Scientist: The target is a methylated-DNA-[protein]-cysteine S-methyltransferase DNA binding domain-containing protein, or possibly one domain of it: MEQGTFTDQVYQVVARIPYGRVATYGQIAFFIGAPRSARQVGNALSHTPSFLSLPCHRVVNRLGRTAPGWTEQRRLLEGEGVSFRENGTVDLARSLWRPEE

The starting binder is an antibody Fv: VH: QVQLVQSGAEVKKPGASVKVSCRASGYDFVLHSYSWVRQAPGQGLEWMGWIKVSSSRTDYSQKLQGRVTMTTDTSTNTVYMELRTLQSDDTAVYYCARMYGSLDPSDPDYYSFVWGQGTTVTVSS VL: DVVMTQSPLSLPVTLGQPASISCRSSQSLYSSLLGNALNWFQQGPGQSPRRLIYKASNRDSGVPDRFSGSGSGTDFTLKISRVEAEDVGVYYCMQLLHSPETFGGGTKVEIK

Backbone model:
Amino acid sequence: MEQGTFTDQVYQVVARIPYGRVATYGQIAFFIGAPRSARQVGNALSHTPSFLSLPCHRVVNRLGRTAPGWTEQRRLLEGEGVSFRENGTVDLARSLWRPEE
Amino acid sequence: QVQLVQSGAEVKKPGASVKVSCRASGYDFVLHSYSWVRQAPGQGLEWMGWIKVSSSRTDYSQKLQGRVTMTTDTSTNTVYMELRTLQSDDTAVYYCARMYGSLDPSDPDYYSFVWGQGTTVTVSS
Amino acid sequence: DVVMTQSPLSLPVTLGQPASISCRSSQSLYSSLLGNALNWFQQGPGQSPRRLIYKASNRDSGVPDRFSGSGSGTDFTLKISRVEAEDVGVYYCMQLLHSPETFGGGTKVEIK
């Protein structure tokens, strides 16, 4: 897969994450047909063009952890109704995006 | 209509810091990114950096790295730019600009780019 | 950094005559997802910049049809078919594809 095509697909999937839901880096990689590329998903999101508006705050790791050093991410998610467990991770059972149909 | 309202003019001495605010109207603050651009008297536009609210990521011009910090306050829909260790050549009009690019061309804000009114910062001894 | 080179730097023009401004980038501004990520801005004396053109050729809302943008990749042009007095000011191109975002040096349009 060409690097530019992969990055474009990442952006298209992330743009569709609904308000109040989260997706994992691995889930996004799976949706674009590159299930072993979760790190590359993270890299693509870190280089999003400045003008392109994506709900990057709705992306968490496979354990539901927010990005290290991004203290506002949890507040943004809680403002959308996303639940956190006592250990500081998103309650994925309640909040994971499950695109069907 | 989105409006960006910046804080008022400032006069500073060399070595001081300035923090300029830029308040955005509207409920989509989190989905936008903001650039700061300055213009010294009689000069062109100089990009200073940007902040993307949804990712909390910043990218600063290399010339200003270490002296500039951009932050947001989502409770007031406000973006801040702080420039430290001011020198006389930092005298300029400082603009914030809101950027929005949607992947959905039916979005009424598809590829919008809105400038604030500018804030004059004068650094003199 | 992507270098944006505008020409001419100064463009005196007779009222009612056409004007043409060139902008060249040191790297391609084309993206298959995002198109040609090139904006044109107009800045009147003492005013904030105003966007005229986005994605190289699309007029922004409220921009008169005498303004048009063209080009792709590395070479771009802004044209004013008939210059009016209100068109006086400095025009800047800006690329948005490569970080850091960069501006051209500006073209000052004056009525002679």

Where do they meet?

Colleague: Mainly at the target's loop from Thr48 to His57, flanked by Asp8, Tyr11, Gln12 and Ala15 on one helix and by Ser46, Trp70 and Leu76 elsewhere. Binder residues carry H: or L: for the heavy or light chain, numbered sequentially along each; unprefixed residues are the target's. Every structure and binding outcome here comes from computation, not measurement. Each step makes a swap in the baseline, the best design so far.

Scientist: Does H:p.Ser54Arg give the target a stronger partner than the starting design?

Colleague: Yes, a stronger one is predicted. The serine in CDR-H2 only grazes Trp70 and Leu76. Arginine hydrogen-bonds to the Leu54 backbone and lies against His57 and Leu76, so its length and polar tip probably let it use a surface serine can scarcely reach. Elsewhere, the L:Leu33 backbone gains a hydrogen bond to Asp8, while H:Met99 loses contact with Ser50. This becomes the baseline.

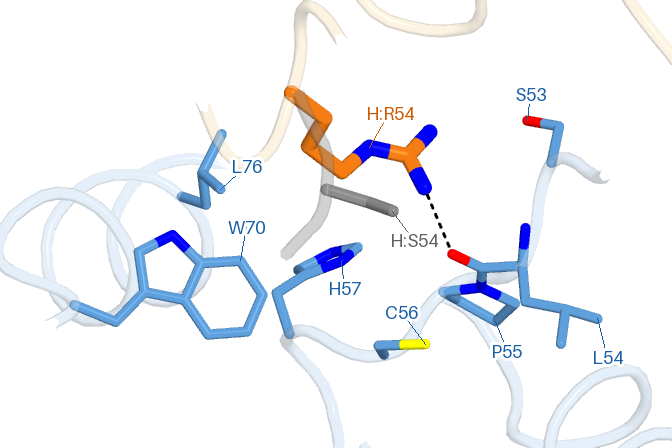
H:p.Ser54Arg near Leu54, His57, Trp70 and Leu76, with the old side chain gray, the new one orange and target residues blue. These views use one predicted model apiece and draw its polar contacts as dashes; the text goes by what most predictions agree on, which may be fewer bonds.

Scientist: Is L:p.Ala37Ile likely to strengthen binding?

Colleague: Yes, likely. The alanine in CDR-L1 makes no lasting contact, whereas isoleucine reaches Phe51, and H:Met99 regains Ser50. The larger hydrocarbon side chain plausibly helps bury the aromatic ring, which H:Met99, H:Tyr111 and L:Leu96 also touch. The swap is carried forward.

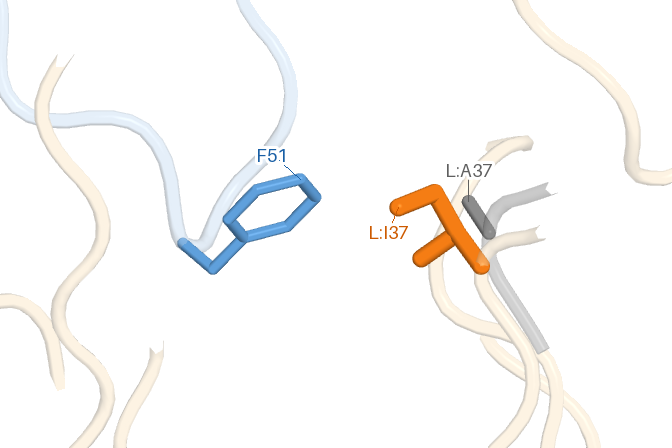
L:p.Ala37Ile beside Phe51.

Scientist: What consequence does H:p.Phe113Tyr have for binding?

Colleague: Essentially none is predicted. Neither ring at this CDR-H3 position is in steady contact with the target, so the added hydroxyl apparently has nothing there to engage. The baseline keeps phenylalanine.

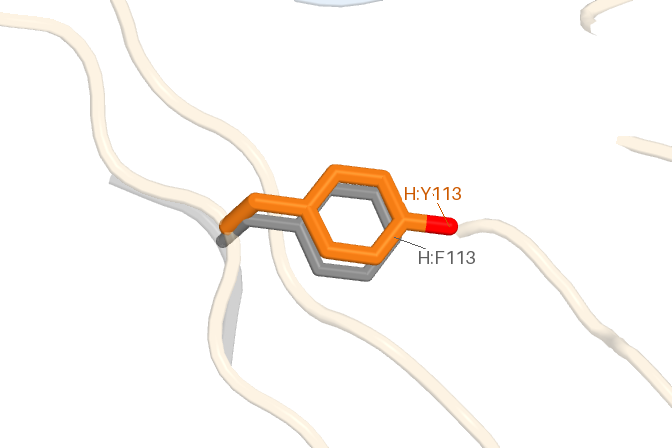
H:p.Phe113Tyr, with no target residue close enough to draw.

Scientist: How does H:p.Lys52Pro alter the interaction?

Colleague: It leaves the predicted strength about the same. This CDR-H2 lysine rests on Ser50 and hydrogen-bonds to the backbones of Pro49, Ser50 and Leu52; proline keeps none of that. However, H:Arg54 gains contact with Pro55 and backbone-to-backbone hydrogen bonds with Cys56 and His57. These may offset the losses, which also include H:Arg54 on Leu76, H:Ser55 on Trp70 and the bond from H:Arg57 to the Ser46 backbone. Lysine stays.

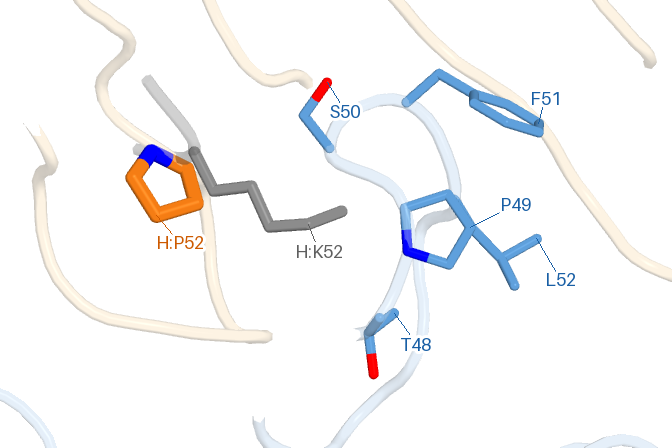
H:p.Lys52Pro beside the target's Thr48 to Leu52 stretch.

Scientist: Describe how the H:p.Ser102Trp variant binds compared with the baseline.

Colleague: Far more weakly, by prediction. The serine in CDR-H3 just brushes Leu52, and with tryptophan the complex cannot be placed reliably, so there are no new contacts to interpret. Possibly the bulky indole does not fit so close to the target's loop. A light contact need not mean spare room. Serine is retained.

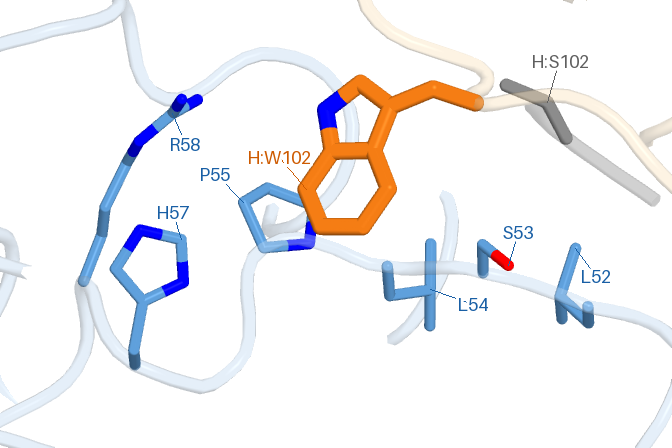
H:p.Ser102Trp near Leu52, Ser53, Leu54 and His57.

Scientist: Does H:p.Tyr100Ile make a stronger partner?

Colleague: No, a much weaker one is predicted. The tyrosine, also in CDR-H3, lies against Ser53. With isoleucine, no dependable binding arrangement emerges. A branched aliphatic group may be a poor substitute for the flat, hydroxyl-bearing ring, though the cause is uncertain. The baseline is unchanged.

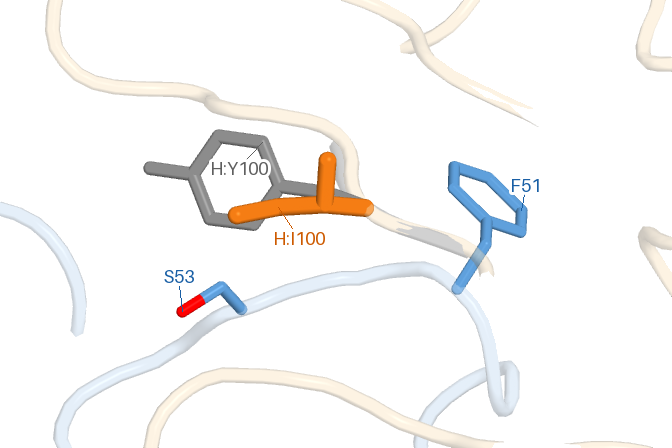
H:p.Tyr100Ile near Phe51 and Ser53.

Scientist: And is H:p.Tyr100Asn likely to strengthen binding?

Colleague: No, it probably weakens it greatly. In place of the ring's packing, asparagine hydrogen-bonds to the Phe51 backbone and, through its own backbone, to Ser53. But the binder shifts. H:Leu31 trades its backbone bond to Ser53 for contacts with His57 and Trp70, H:Tyr27 bonds to Glu80, and H:Lys52 loses its bonds to the Pro49 and Ser50 backbones. The new bonds seem not to repay the disturbed fit, and the swap is dropped.

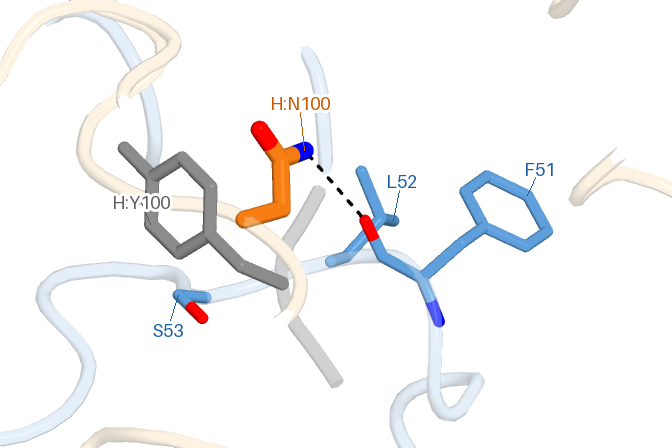
H:p.Tyr100Asn beside Phe51, Leu52 and Ser53.

Scientist: What does H:p.Gly101Arg do to binding?

Colleague: Predicted binding becomes far weaker. This CDR-H3 glycine makes backbone-to-backbone hydrogen bonds with Phe51 and Ser53, and the arginine variant yields no trustworthy placement. Glycine permits close approach and backbone angles that other residues disfavor, either of which could matter here. It remains in the baseline.

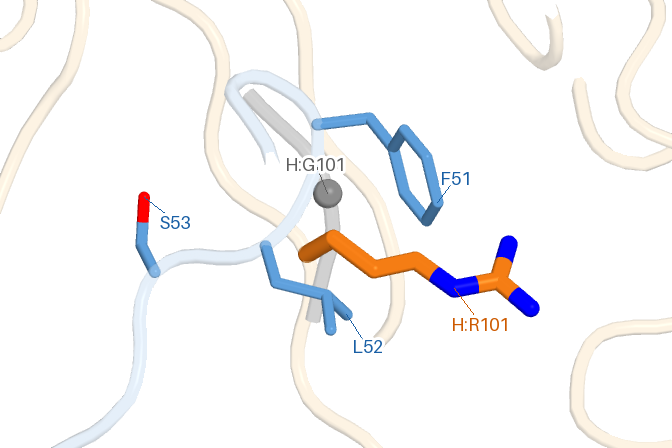
H:p.Gly101Arg next to Phe51, Leu52 and Ser53.

Scientist: State how H:p.Leu103Tyr changes the interaction.

Colleague: It is sharply diminished in the prediction. This CDR-H3 leucine sits against Tyr11 and Leu52. Tyrosine keeps both and adds Gln12 and Ala15, but L:Leu33 loses Tyr11 and H:Arg54 loses His57. The ring may crowd the space between the target's helix and loop, so touching more residues need not mean fitting better. Leucine stays.

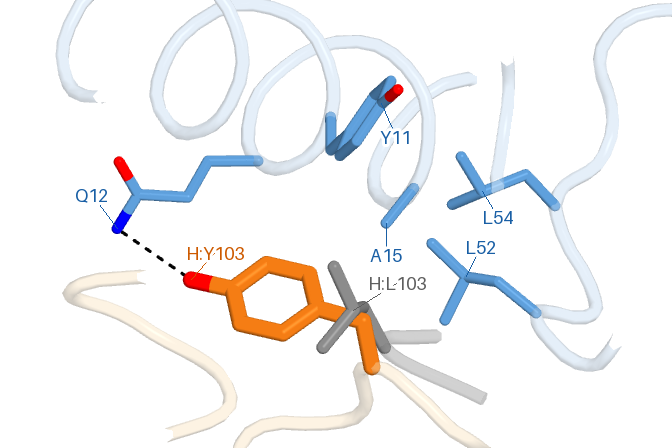
H:p.Leu103Tyr among Tyr11, Gln12, Ala15 and Leu52.

Scientist: How does the H:p.Trp50Leu variant bind relative to the baseline?

Colleague: It is expected to bind more weakly. Both residues at this CDR-H2 position touch Ser50, but with leucine, H:Met99 no longer does. The broad indole may cover Ser50 better and support the neighboring packing. The baseline keeps tryptophan.

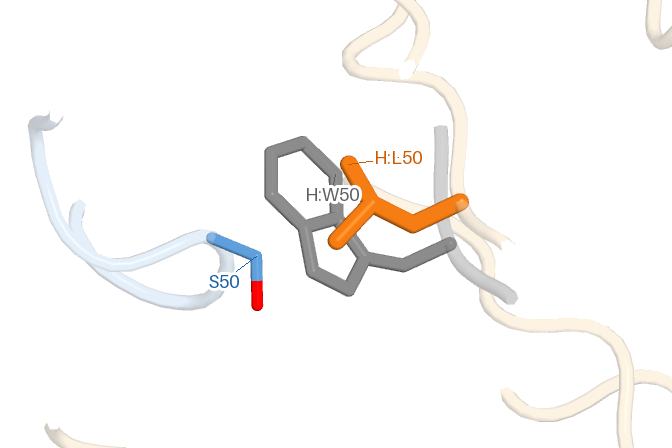
H:p.Trp50Leu beside Ser50.

Scientist: Does L:p.Leu96Ile give the target a stronger partner?

Colleague: No, a roughly equivalent one is predicted. Both isomers reach Phe51 from CDR-L3, suggesting that this spot tolerates either branching pattern. H:Arg57 loses its hydrogen bond to the Ser46 backbone at no evident cost. The swap is not adopted.

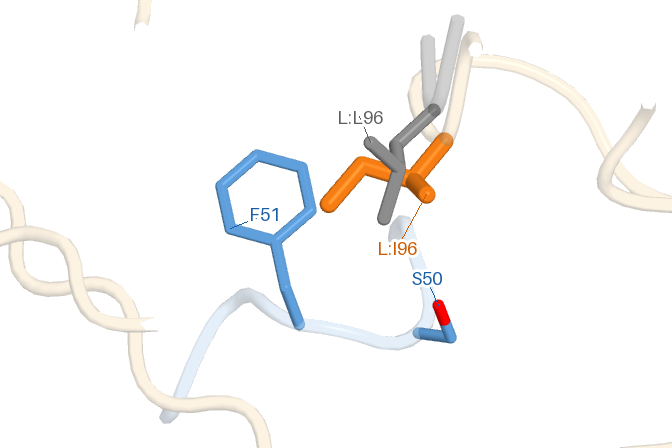
L:p.Leu96Ile near Ser50 and Phe51.

Scientist: Is H:p.Tyr100Trp likely to tighten binding?

Colleague: No, it probably weakens it severely. Tryptophan lies against Ser53 just as tyrosine does, so the contacts do not explain the drop. Taken with isoleucine and asparagine, it suggests that the position needs tyrosine's particular shape or hydroxyl, and that being aromatic is not enough. Tyrosine stays.

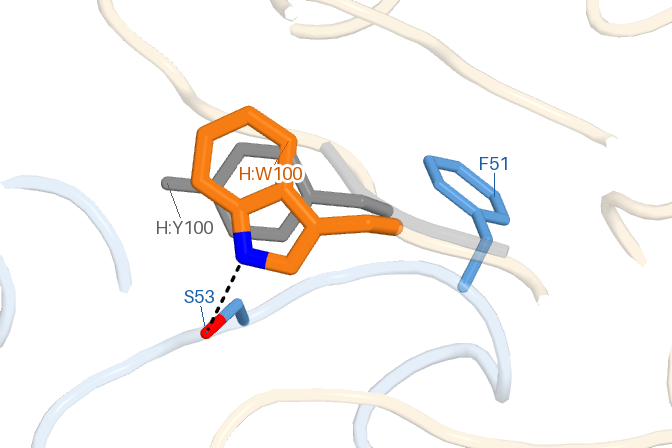
H:p.Tyr100Trp near Phe51 and Ser53.

Scientist: What consequence does L:p.Glu101Asp have?

Colleague: Predicted binding becomes stronger. Both acids hydrogen-bond to Ser50 from CDR-L3, and with aspartate, H:Lys52 gains a hydrogen bond to Thr48. Being one methylene shorter, aspartate may hold Ser50 with less flexibility to give up and let its surroundings settle more favorably. This is the new baseline.

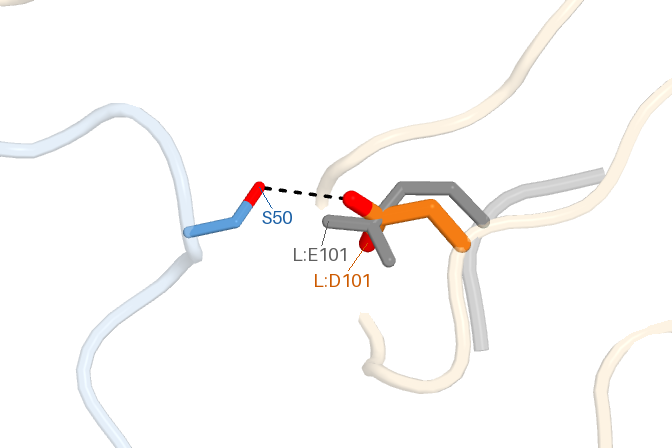
L:p.Glu101Asp beside Ser50.

Scientist: How does H:p.Tyr34Phe alter the interaction?

Colleague: It leaves the modelled interaction about as it is. Neither residue at this CDR-H1 position holds a contact with the target, so the hydroxyl appears dispensable for binding. With nothing gained, the baseline keeps tyrosine.

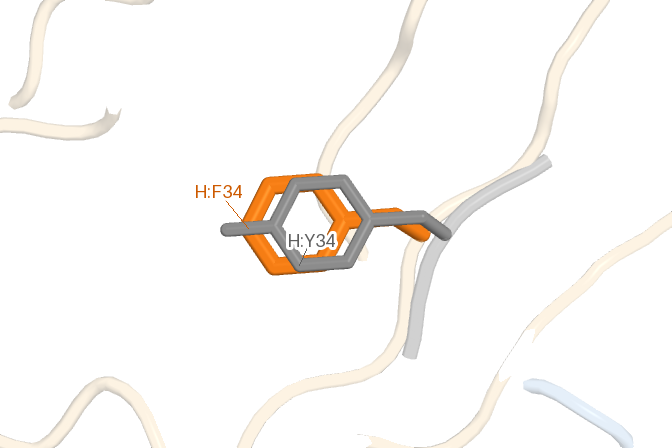
H:p.Tyr34Phe, with no target residue near enough to show.

Scientist: Describe how the H:p.Leu103Trp variant compares with the baseline.

Colleague: It is predicted to bind far more weakly. Tryptophan gives up leucine's contacts with Tyr11 and Leu52 and lies on Ala15 and Arg16 instead. L:Leu34 picks up Leu52, the L:Ser32 backbone bonds to Asp8, and H:Arg57 exchanges its Ser46 backbone bond for contact with Trp70. As with tyrosine, the likely trouble is a ring too large for a space that suits leucine. The swap is discarded.

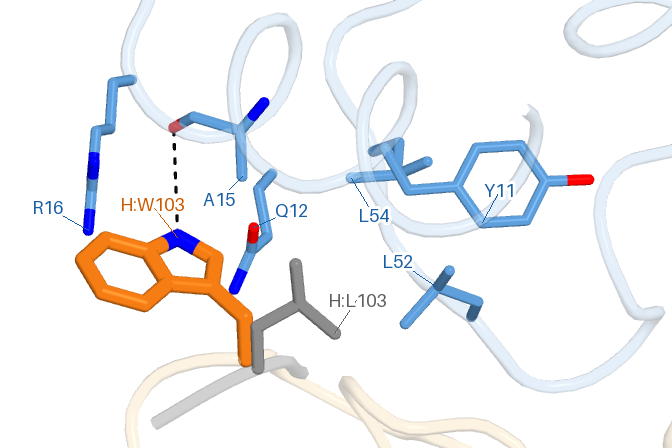
H:p.Leu103Trp near Tyr11, Ala15, Arg16 and Leu52.

Scientist: Does H:p.Met99Ser make a stronger partner?

Colleague: No, a weaker one by prediction. This CDR-H3 methionine spans Ser50 and Phe51, while serine touches only Phe51. H:Lys52 also loses its bond to Thr48, although L:Leu34 gains contact with Leu52. A short polar side chain probably leaves unfilled the space that the long nonpolar one occupies. Methionine stays.

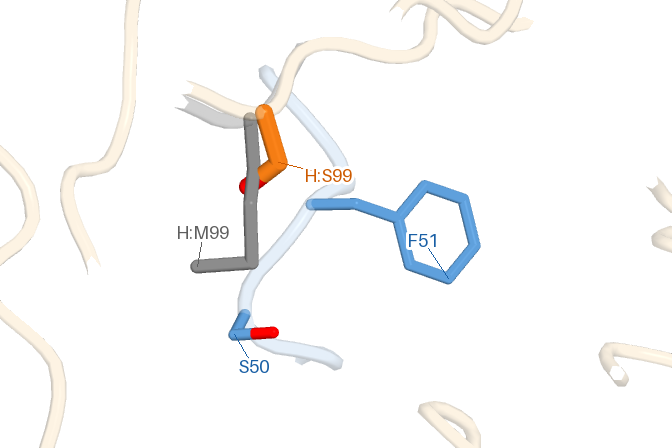
H:p.Met99Ser beside Ser50 and Phe51.

Scientist: Is H:p.Arg54Ser likely to strengthen binding?

Colleague: No, it probably weakens it. Restoring serine removes the hydrogen bond to the Leu54 backbone and leaves only glancing contacts with Leu54, His57, Trp70 and Leu76. H:Val30 now touches Leu76, but the H:Lys52 bond to Thr48 gives way to simple packing, and L:Ser31 loses its bond to Asp8. Arginine's reach still seems to matter alongside the light-chain swaps, so it is kept.

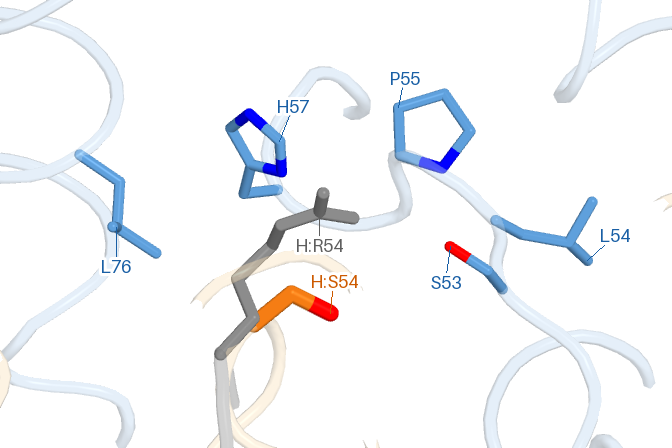
H:p.Arg54Ser near Leu54, His57 and Leu76.

Scientist: Which design is best overall?

Colleague: The one carrying H:p.Ser54Arg, L:p.Ala37Ile and L:p.Glu101Asp. It is predicted to bind far better than the starting design, and its interface is modelled with confidence. Its sequences are: VH: QVQLVQSGAEVKKPGASVKVSCRASGYDFVLHSYSWVRQAPGQGLEWMGWIKVRSSRTDYSQKLQGRVTMTTDTSTNTVYMELRTLQSDDTAVYYCARMYGSLDPSDPDYYSFVWGQGTTVTVSS VL: DVVMTQSPLSLPVTLGQPASISCRSSQSLYSSLLGNILNWFQQGPGQSPRRLIYKASNRDSGVPDRFSGSGSGTDFTLKISRVEAEDVGVYYCMQLLHSPDTFGGGTKVEIK

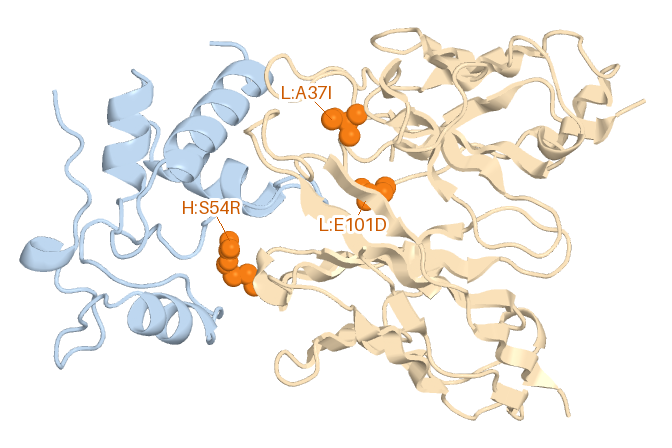
The whole final complex, with the target pale blue, the binder pale orange and the side chains that differ from the start as orange spheres.

Scientist: So what does this target want from a binder?

Colleague: The predictions favor a close fit around its Ser50 to Ser53 stretch. In CDR-H3, that means H:Gly101 for backbone pairing, H:Tyr100 against Ser53, a small residue such as H:Ser102, and the moderate bulk of H:Leu103 against Tyr11 and Leu52. Phe51 suits nonpolar neighbors: H:Met99, L:Ile37, and leucine or isoleucine at L:96. Ser50 is best served by the broad ring of H:Trp50 and the short acid L:Asp101. Farther along, the long, polar-tipped H:Arg54 reaches the Leu54 backbone, His57 and Leu76. CDR-L1 also contacts Asp8, Tyr11 and Gln12, though no swap tests those contacts directly.

The predictions argue against bulky side chains at H:101 to H:103, replacing H:Tyr100, or shrinking H:Trp50, H:Arg54 or H:Met99. Conservative swaps away from the target offer little, and extra contacts appear to help only when the fit around the central loop survives.